The target was a PilZ domain-containing protein from Gammaproteobacteria.

Target sequence: MSAPHTQFEDTCEITGIDNDVTVTGEILQFREHEFITAMIDRSARVSLRWNDRAHVYVGTFGGVEFESPGPKAITGPKRLGGAR

Starting nanobody sequence: QVQLQESGGGLVQAGGSLTLSCAVSGLDFSSYIMGWFRQAPGKEREFVAAITGEGRFTYYTDSVKGRFTISRDNAKNTVFLQMNSLKPEDTAVYYCAALDPLNGEIDPKSLGYDYWGQGTQVTVSS

A model of the two together, with the target as the first chain:
Amino acid sequence: MSAPHTQFEDTCEITGIDNDVTVTGEILQFREHEFITAMIDRSARVSLRWNDRAHVYVGTFGGVEFESPGPKAITGPKRLGGAR
Amino acid sequence: QVQLQESGGGLVQAGGSLTLSCAVSGLDFSSYIMGWFRQAPGKEREFVAAITGEGRFTYYTDSVKGRFTISRDNAKNTVFLQMNSLKPEDTAVYYCAALDPLNGEIDPKSLGYDYWGQGTQVTVSS
């Protein structure tokens, strides 16, 4: 049995802590449980690093904190032969 | 070519208000962080406020928080600085600036902006 293949969406939700505004970030670079680099609000490039304790990616831009759960996984079971 | 043109400066009494405008051409306006800076005589240029491309995040230097509001109208390629409760220490030349988001890890509060206007004088009398 082959293991499921895991891919991730090109975007993730990124929330500014001070104003609690959530935007969609366009992911530029991603390594699961390490880091995200994303473009937010069409103009700001932010870098987030995985925080093991909080289980989210965290970073700052302009002295303001941002967090993200990261991109959603796109996984599905391997299709088996047809049922009889 | 990129052009940034400030307007709206002038003389105002302490406690008064002014609105600065900056008309921008020659760039994809909604993709730039816009900032306002100021420079008083004999002092270094300092950060005042910044706003991200769609306006969802704003930044202010501590001395203007609660008194100044940055906004933008992307349909008119214009950024604004509403200045309320003005004080004599707000007297300066005010500059608008545009920051290319592809400039890496640029702090929107830094002087590392790519394009600058020529400035507009704001004078606050006591």
């Amino acid at each position: 049995m082959s293991a499921p293949h895991t891919q991730f969406e090109d975007t993730c939700e990124i929330t500014g802590i001070d104003n609690d505004v959530t935007v969609t970030g366009e992911i530029l670079q991603f390594r699961e449980h390490e880091f995200i680099t994303a473009m937010i609000d069409r103009s700001a490039r932010v870098s987030l690093r995985w925080n093991d304790r909080a289980h989210v990616y965290v970073g700052t831009f302009g002295g303001v904190e941002f967090e993200s759960p990261g991109p959603k996984a796109i996984t599905g079971p391997k299709r088996l032969g047809g049922a009889r | 070519q990129v052009q940034l043109q400030e307007s709206g400066g002038g003389l105002v009494q302490a406690g008064g208000s002014l609105t600065l405008s900056c008309a921008v051409s020659g760039l994809d306006f909604s993709s730039y962080i816009m900032g306002w800076f100021r420079q008083a005589p004999g002092k270094e240029r300092e950060f005042v406020a910044a706003i991200t491309g769609e306006g969802r995040f704003t930044y202010y230097t501590d001395s203007v928080k609660g008194r100044f509001t940055i906004s933008r109208d992307n349909a008119k390629n214009t950024v604004f600085l509403q200045m309320n409760s003005l004080k004599p220490e707000d007297t300066a030349v005010y500059y608008c600036a545009a920051l290319d988001p592809l400039n890496g890890e640029i702090d929107p509060k830094s002087l590392g902006y790519d394009y600058w206007g020529q400035g507009t004088q704001v004078t606050v009398s006591s």

Every structure and binding outcome here is a prediction from a modeled interface, not a measurement.

## Trial 1

In the binder, I33D+G104V replaced I33, which rested against target S43, A44 and F61, and G104, which grazed target R45. The prediction was greatly reduced binding. No reliable pose emerged, possibly because aspartate brought charge into a largely nonpolar contact.

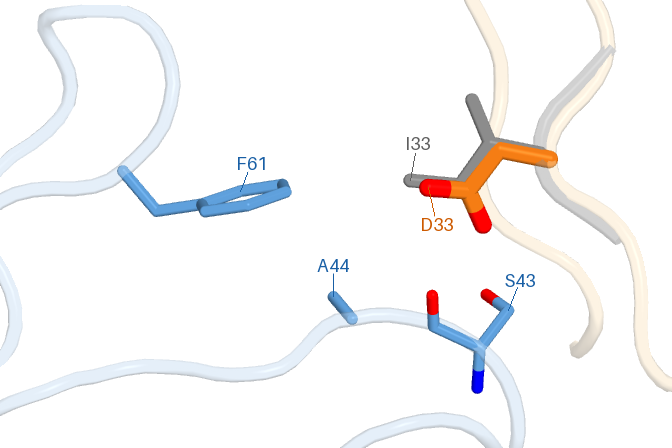
I33D overlaid on the earlier pose, with the old side chain gray, the new one orange, and target S43, A44 and F61 blue. Only one of the repeated predictions is pictured each time, with dashes for its possible hydrogen bonds; the text follows the consensus of the predictions, so the two can differ.

## Trial 2

E54S+P101V+K109V altered a salt bridge to target R42, a proline against S43 and a lysine skimming G62. The variant showed far poorer predicted binding. It could not be placed reliably, leaving the cause unclear.

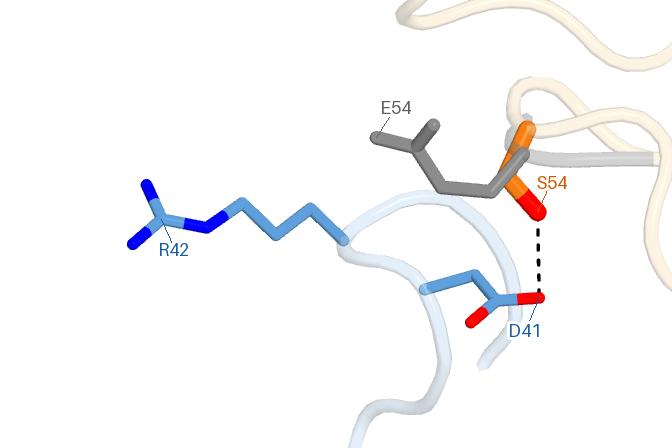
E54S beside target D41 and R42.

## Trial 3

G53K+P101W enlarged a glycine whose backbone bonded to target D41 and S43, and the proline against target S43. Binding was expected to fall far short of the incumbent's. No dependable pose formed; either bulky residue may have crowded the interface.

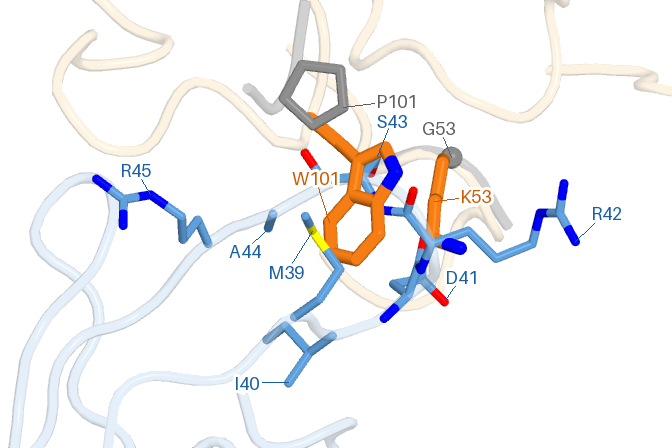
G53K+P101W overlaid on the earlier pose, along target M39 through R45.

## Trial 4

R56H+P101F changed a CDR2 arginine that touched target V23 and salt-bridged D41, plus the same CDR3 proline. The change seemed to help predicted binding greatly, and the variant became the incumbent.

Binder H56 traded the salt bridge for a hydrogen bond to target D41, adding contact with V21 and a backbone bond to N19. Binder F101 reached target M39, while binder Y59 gained a bond to the backbone of target F61. Broader packing probably contributed, though neither mutation was tested alone.

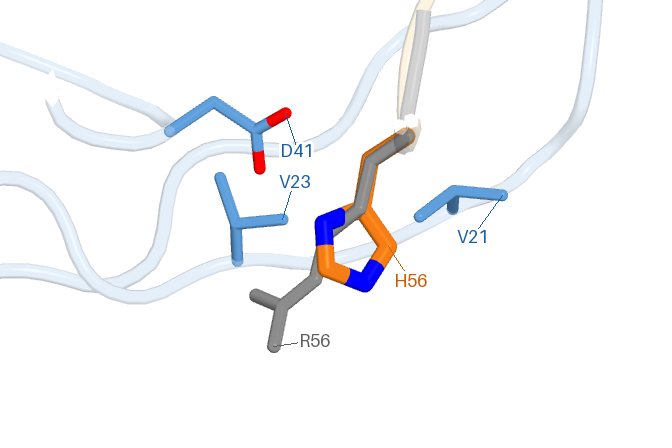
R56H beside target V21, V23 and D41.

## Trial 5

S30R+F57R+K109T replaced hydrogen-bond partners of target R42 and G62, along with binder F57, which nestled among target N19, V21, V23, I40 and F66. Predicted binding dropped sharply. No credible pose remained, plausibly because arginine suited that hydrophobic patch poorly.

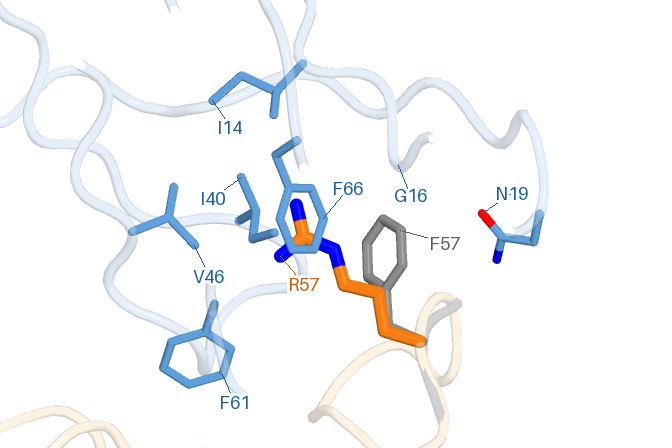
F57R overlaid on the earlier pose, near target N19, I40 and F66.

## Trial 6

S31R+H56R+I106S changed a serine bonded to target R42, the histidine against target V21, V23 and D41, and an isoleucine brushing target F61. The variant showed poorer computed binding.

Binder R56 lost both valine contacts. Binder R31 bonded to the backbone of target R42 but brought like charges together, and binder D28 lost its salt bridge there. Repulsion and lost packing may both have mattered.

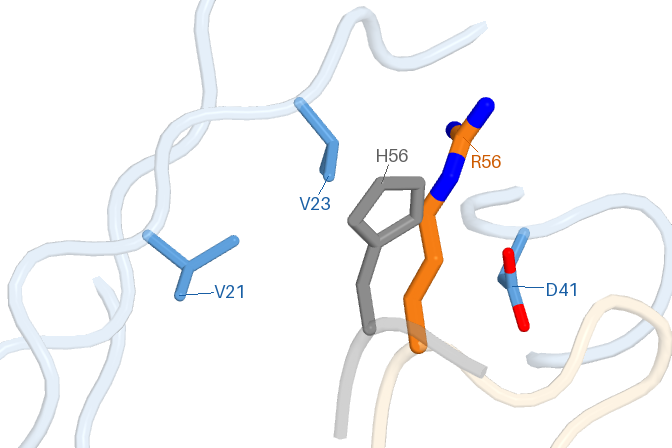
H56R beside target V21, V23 and D41.

## Trial 7

G55R+F101D+E105G altered a glycine backbone-bonded to target D41, the ring against target M39 and S43, and a glutamate contacting target R45 and S47. Expected binding fell well below the incumbent's. Without a trustworthy pose, no contacts explained the loss, although aspartate seemed a poor partner for methionine.

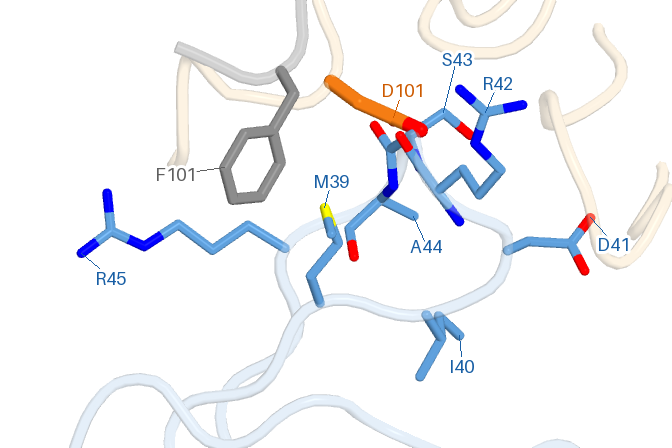
F101D overlaid on the earlier pose, along target M39 through R45.

## Trial 8

Y59F removed the hydroxyl from a tyrosine that lay against target F61, G62 and V64 and bonded to the F61 backbone. This appeared to help greatly in the model, giving a new incumbent.

The ring kept all three neighbors, although its hydrogen bond disappeared, as did the one from binder K109 to target G62. Burying a hydroxyl means stripping away its water, a cost that one bond probably failed to repay here.

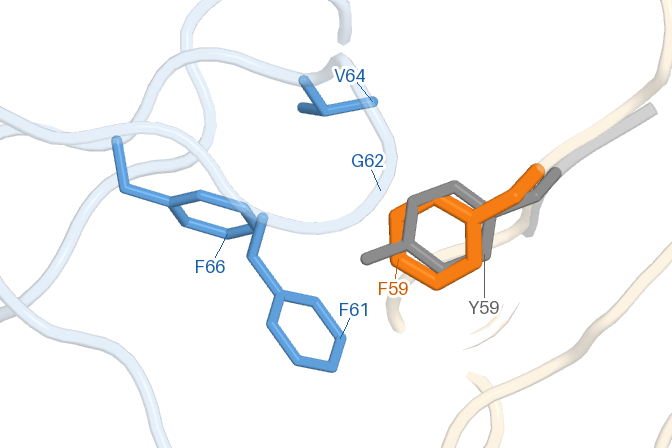
Y59F beside target F61, G62, V64 and F66.

## Trial 9

S31W+D107Y+K109V replaced residues with only glancing contacts, the first to target R42 and S43 and the others to G62. The computed result was much weaker binding. Binder W31 leaned on target R42, whose salt bridge to binder D28 vanished, and binder V109 made no steady contact. The tryptophan may have disrupted that charge pair.

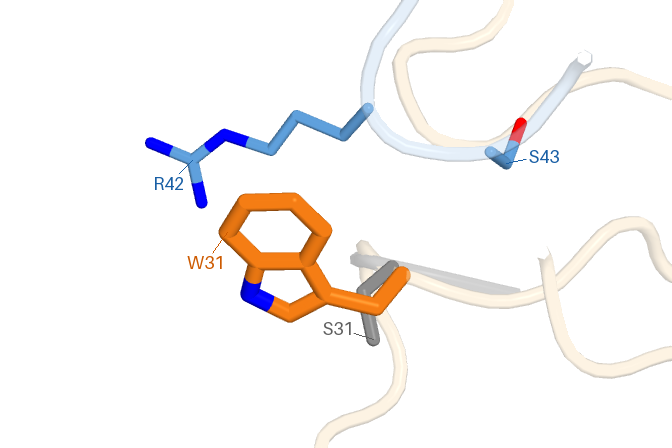
S31W beside target R42 and S43.

## Trial 10

E54S+I106G shortened a glutamate lying against target D41 and R42 and the isoleucine grazing target F61. The variant showed weaker modeled binding. Binder S54 kept the backbone bond to target D41 but lost the packing, suggesting that serine was too short.

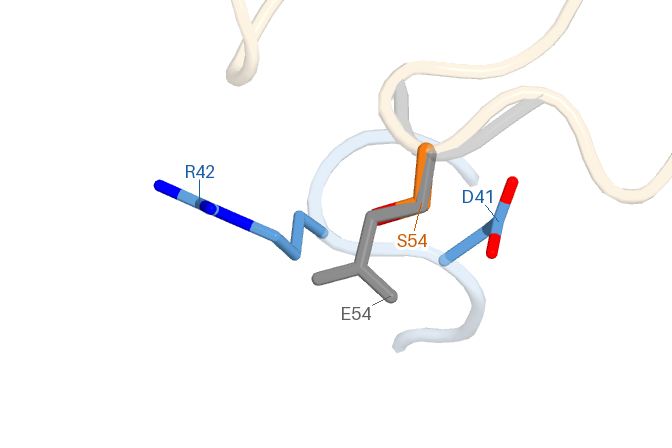
E54S beside target D41 and R42.

## Trial 11

I33M+G55Y+G104Q changed the isoleucine against target S43, A44 and F61, and glycines beside target D41 and R45. The variant was expected to bind far less well than the incumbent. Its pose was uncertain; tyrosine might have distorted the CDR2 turn around target D41.

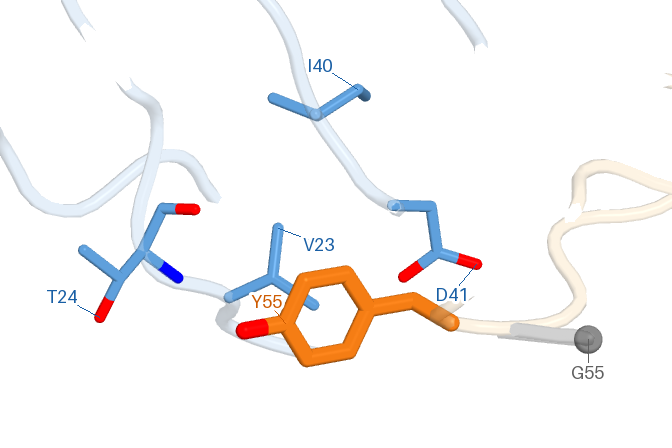
G55Y overlaid on the earlier pose, near target V23, T24, I40 and D41.

## Trial 12

T58V+F59G replaced a threonine just reaching target V64 and the ring covering target F61, G62 and V64. The change seemed to hurt predicted binding badly.

The binder shifted, gaining contacts with target G16, D18 and G63. Its I33 left target S43 and A44, and its D28 lost the salt bridge. The missing ring had probably helped hold the original orientation.

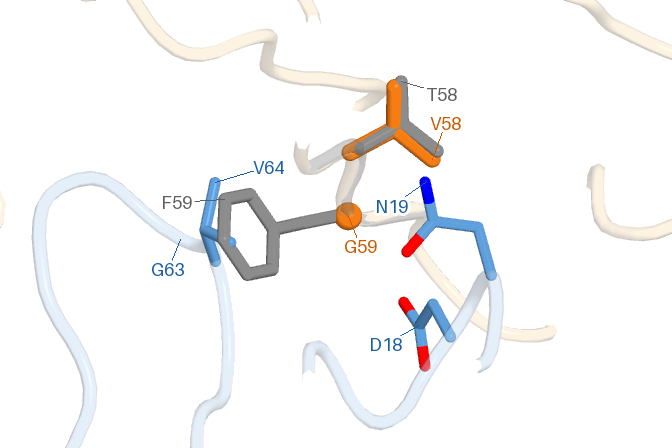
T58V+F59G near target D18, N19, G63 and V64, with the old binder overlaid on the new pose.

## Trial 13

D107H exchanged an aspartate that lightly touched target G62. The prediction was reduced binding. Histidine merely brushed target F61 instead, so the contacts did not explain the decline.

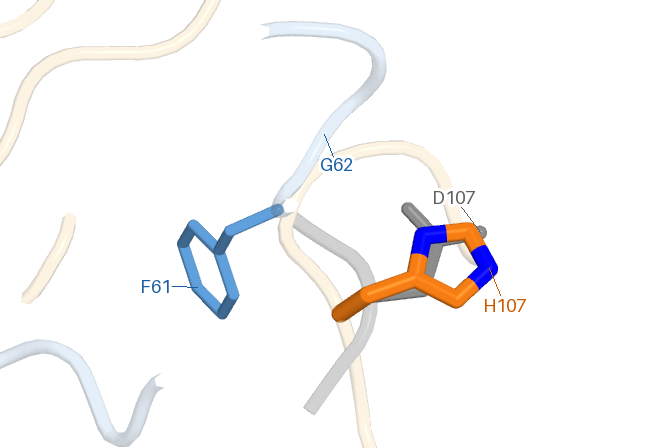
D107H beside target F61 and G62.

## Trial 14

E54L+F101A+I106S changed the glutamate against target D41 and R42, the ring against target M39, S43 and R45, and the isoleucine near target F61. The variant showed better predicted binding and became the incumbent.

Binder L54 preserved the glutamate's contacts, A101 still reached target M39 and S43, and binder S106 remained peripheral. Binder K109 regained its bond to target G62. Leucine may have supplied packing without a negative charge beside target D41, but its contribution was not isolated.

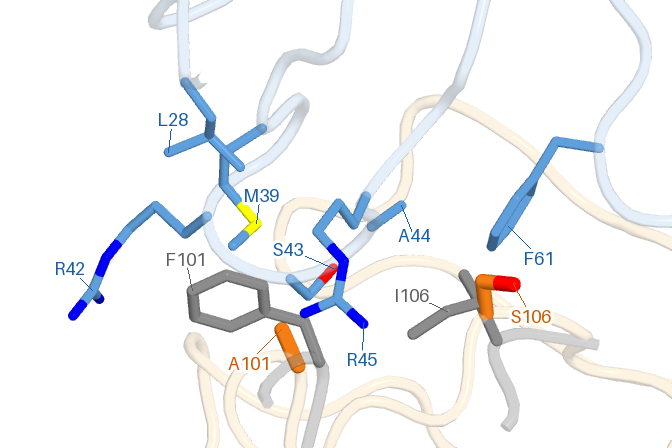
F101A+I106S near target M39, S43, R45 and F61.

## Trial 15

L54S shortened the leucine resting on target D41 and R42. Binding was expected to fall short of the incumbent's. Only the backbone bond to target D41 survived, and this single mutation supported the idea that side-chain packing mattered here.

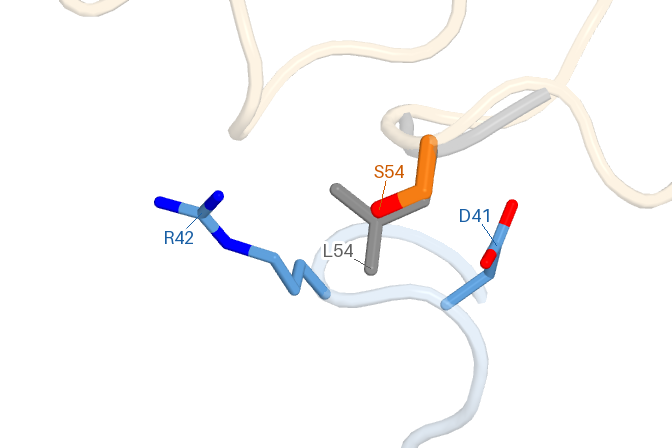
L54S beside target D41 and R42.

## Trial 16

S106A removed the hydroxyl from a serine skimming target R45 and F61. The change seemed to do essentially nothing to predicted binding, so the incumbent stayed. Alanine only grazed target F61, consistent with a position at the interface's edge.

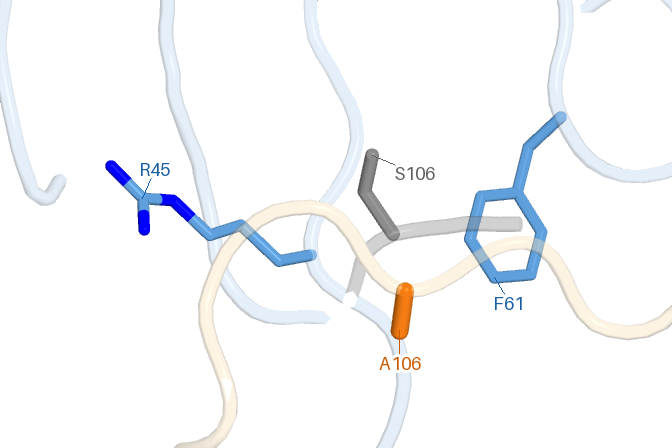
S106A beside target R45 and F61.

## Trial 17

L54S+H56R+K109P altered two residues gripping target D41 and the lysine bonded to target G62. Computed binding fell steeply.

Binder S54 and D107 gained hydrogen bonds to target D41 and G62, respectively. These apparently could not offset reduced packing at binder positions 54 and 56, the missing lysine bond and the loss of binder D28's salt bridge.

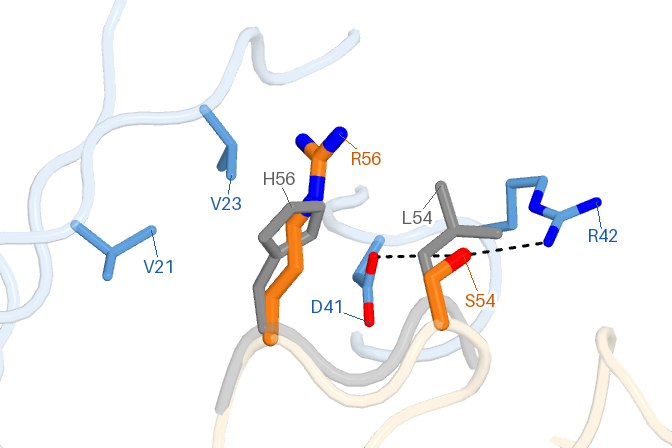
L54S+H56R beside target V21, V23, D41 and R42.

## Trial 18

F59H put a more polar ring in place of the one against target F61, G62 and V64. The variant showed much poorer predicted binding. Histidine kept those neighbors and even bonded to the backbone of target G62. As with tyrosine, burying polar atoms probably cost more than the bond returned.

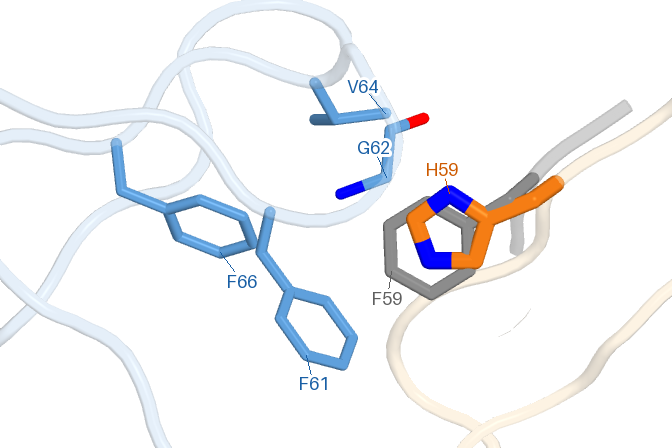
F59H beside target F61, G62, V64 and F66.

## Trial 19

H56R+F59Y restored two starting residues, replacing the histidine against target V21, V23 and D41 and the phenylalanine against target F61, G62 and V64. Binding was expected to trail the incumbent's by a wide margin.

Binder R56 recovered its salt bridge to target D41 but lost both valines and the bond to target N19. Binder Y59 returned a hydroxyl without bonding to the target. Both mutations plausibly contributed.

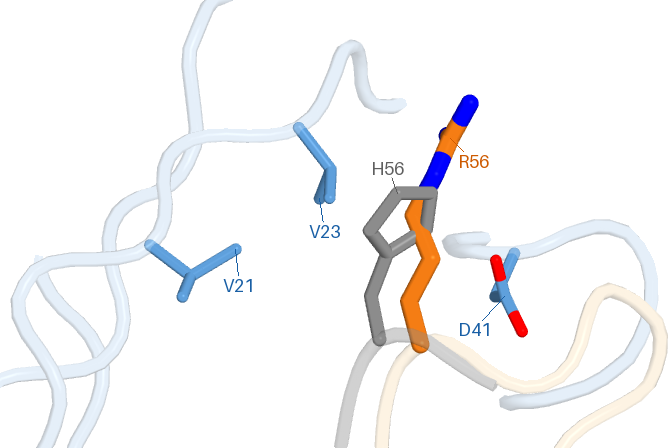
H56R beside target V21, V23 and D41.

## The final design

The best design came from trial 14 and carried E54L+R56H+Y59F+P101A+I106S. It had a confidently modeled interface and far better predicted binding than the start.

Final sequence: QVQLQESGGGLVQAGGSLTLSCAVSGLDFSSYIMGWFRQAPGKEREFVAAITGLGHFTFYTDSVKGRFTISRDNAKNTVFLQMNSLKPEDTAVYYCAALDALNGESDPKSLGYDYWGQGTQVTVSS

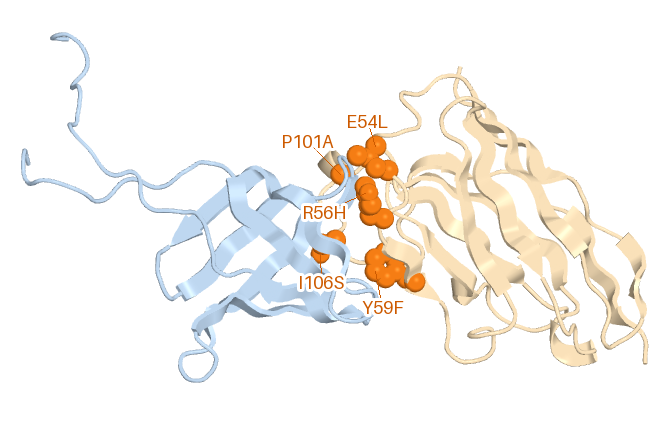
The final complex, with the target pale blue, the binder pale orange and side chains differing from the start as orange spheres.

The predictions favored an interface centered on CDR2, with binder residues 52 to 56 hydrogen-bonding around target D41 and S43. The best design kept glycines at 53 and 55, with leucine at 54 and histidine at 56 adding packing. Binder F57 covered the hydrophobic patch of target V21, V23, I40 and F66. The clearest preference was for phenylalanine at binder position 59, against target F61, G62 and V64.

Around this core, binder I33, A101 and P108 supplied nonpolar contacts, binder D28 and S30 held target R42, and binder K109 bonded to target G62. Binder position 101 accommodated phenylalanine or alanine, and 106 serine or alanine.

The predictions disfavored polar rings at binder position 59, serine at 54 and histidine at 107. Less certainly, because these came with other mutations, they argued against arginine at 56, glycine at 59, bulk at 31, 53 or 55, and charge at 33, 57 or 101. Overall, they favored preserving close nonpolar packing over adding a hydrogen bond or salt bridge at its expense.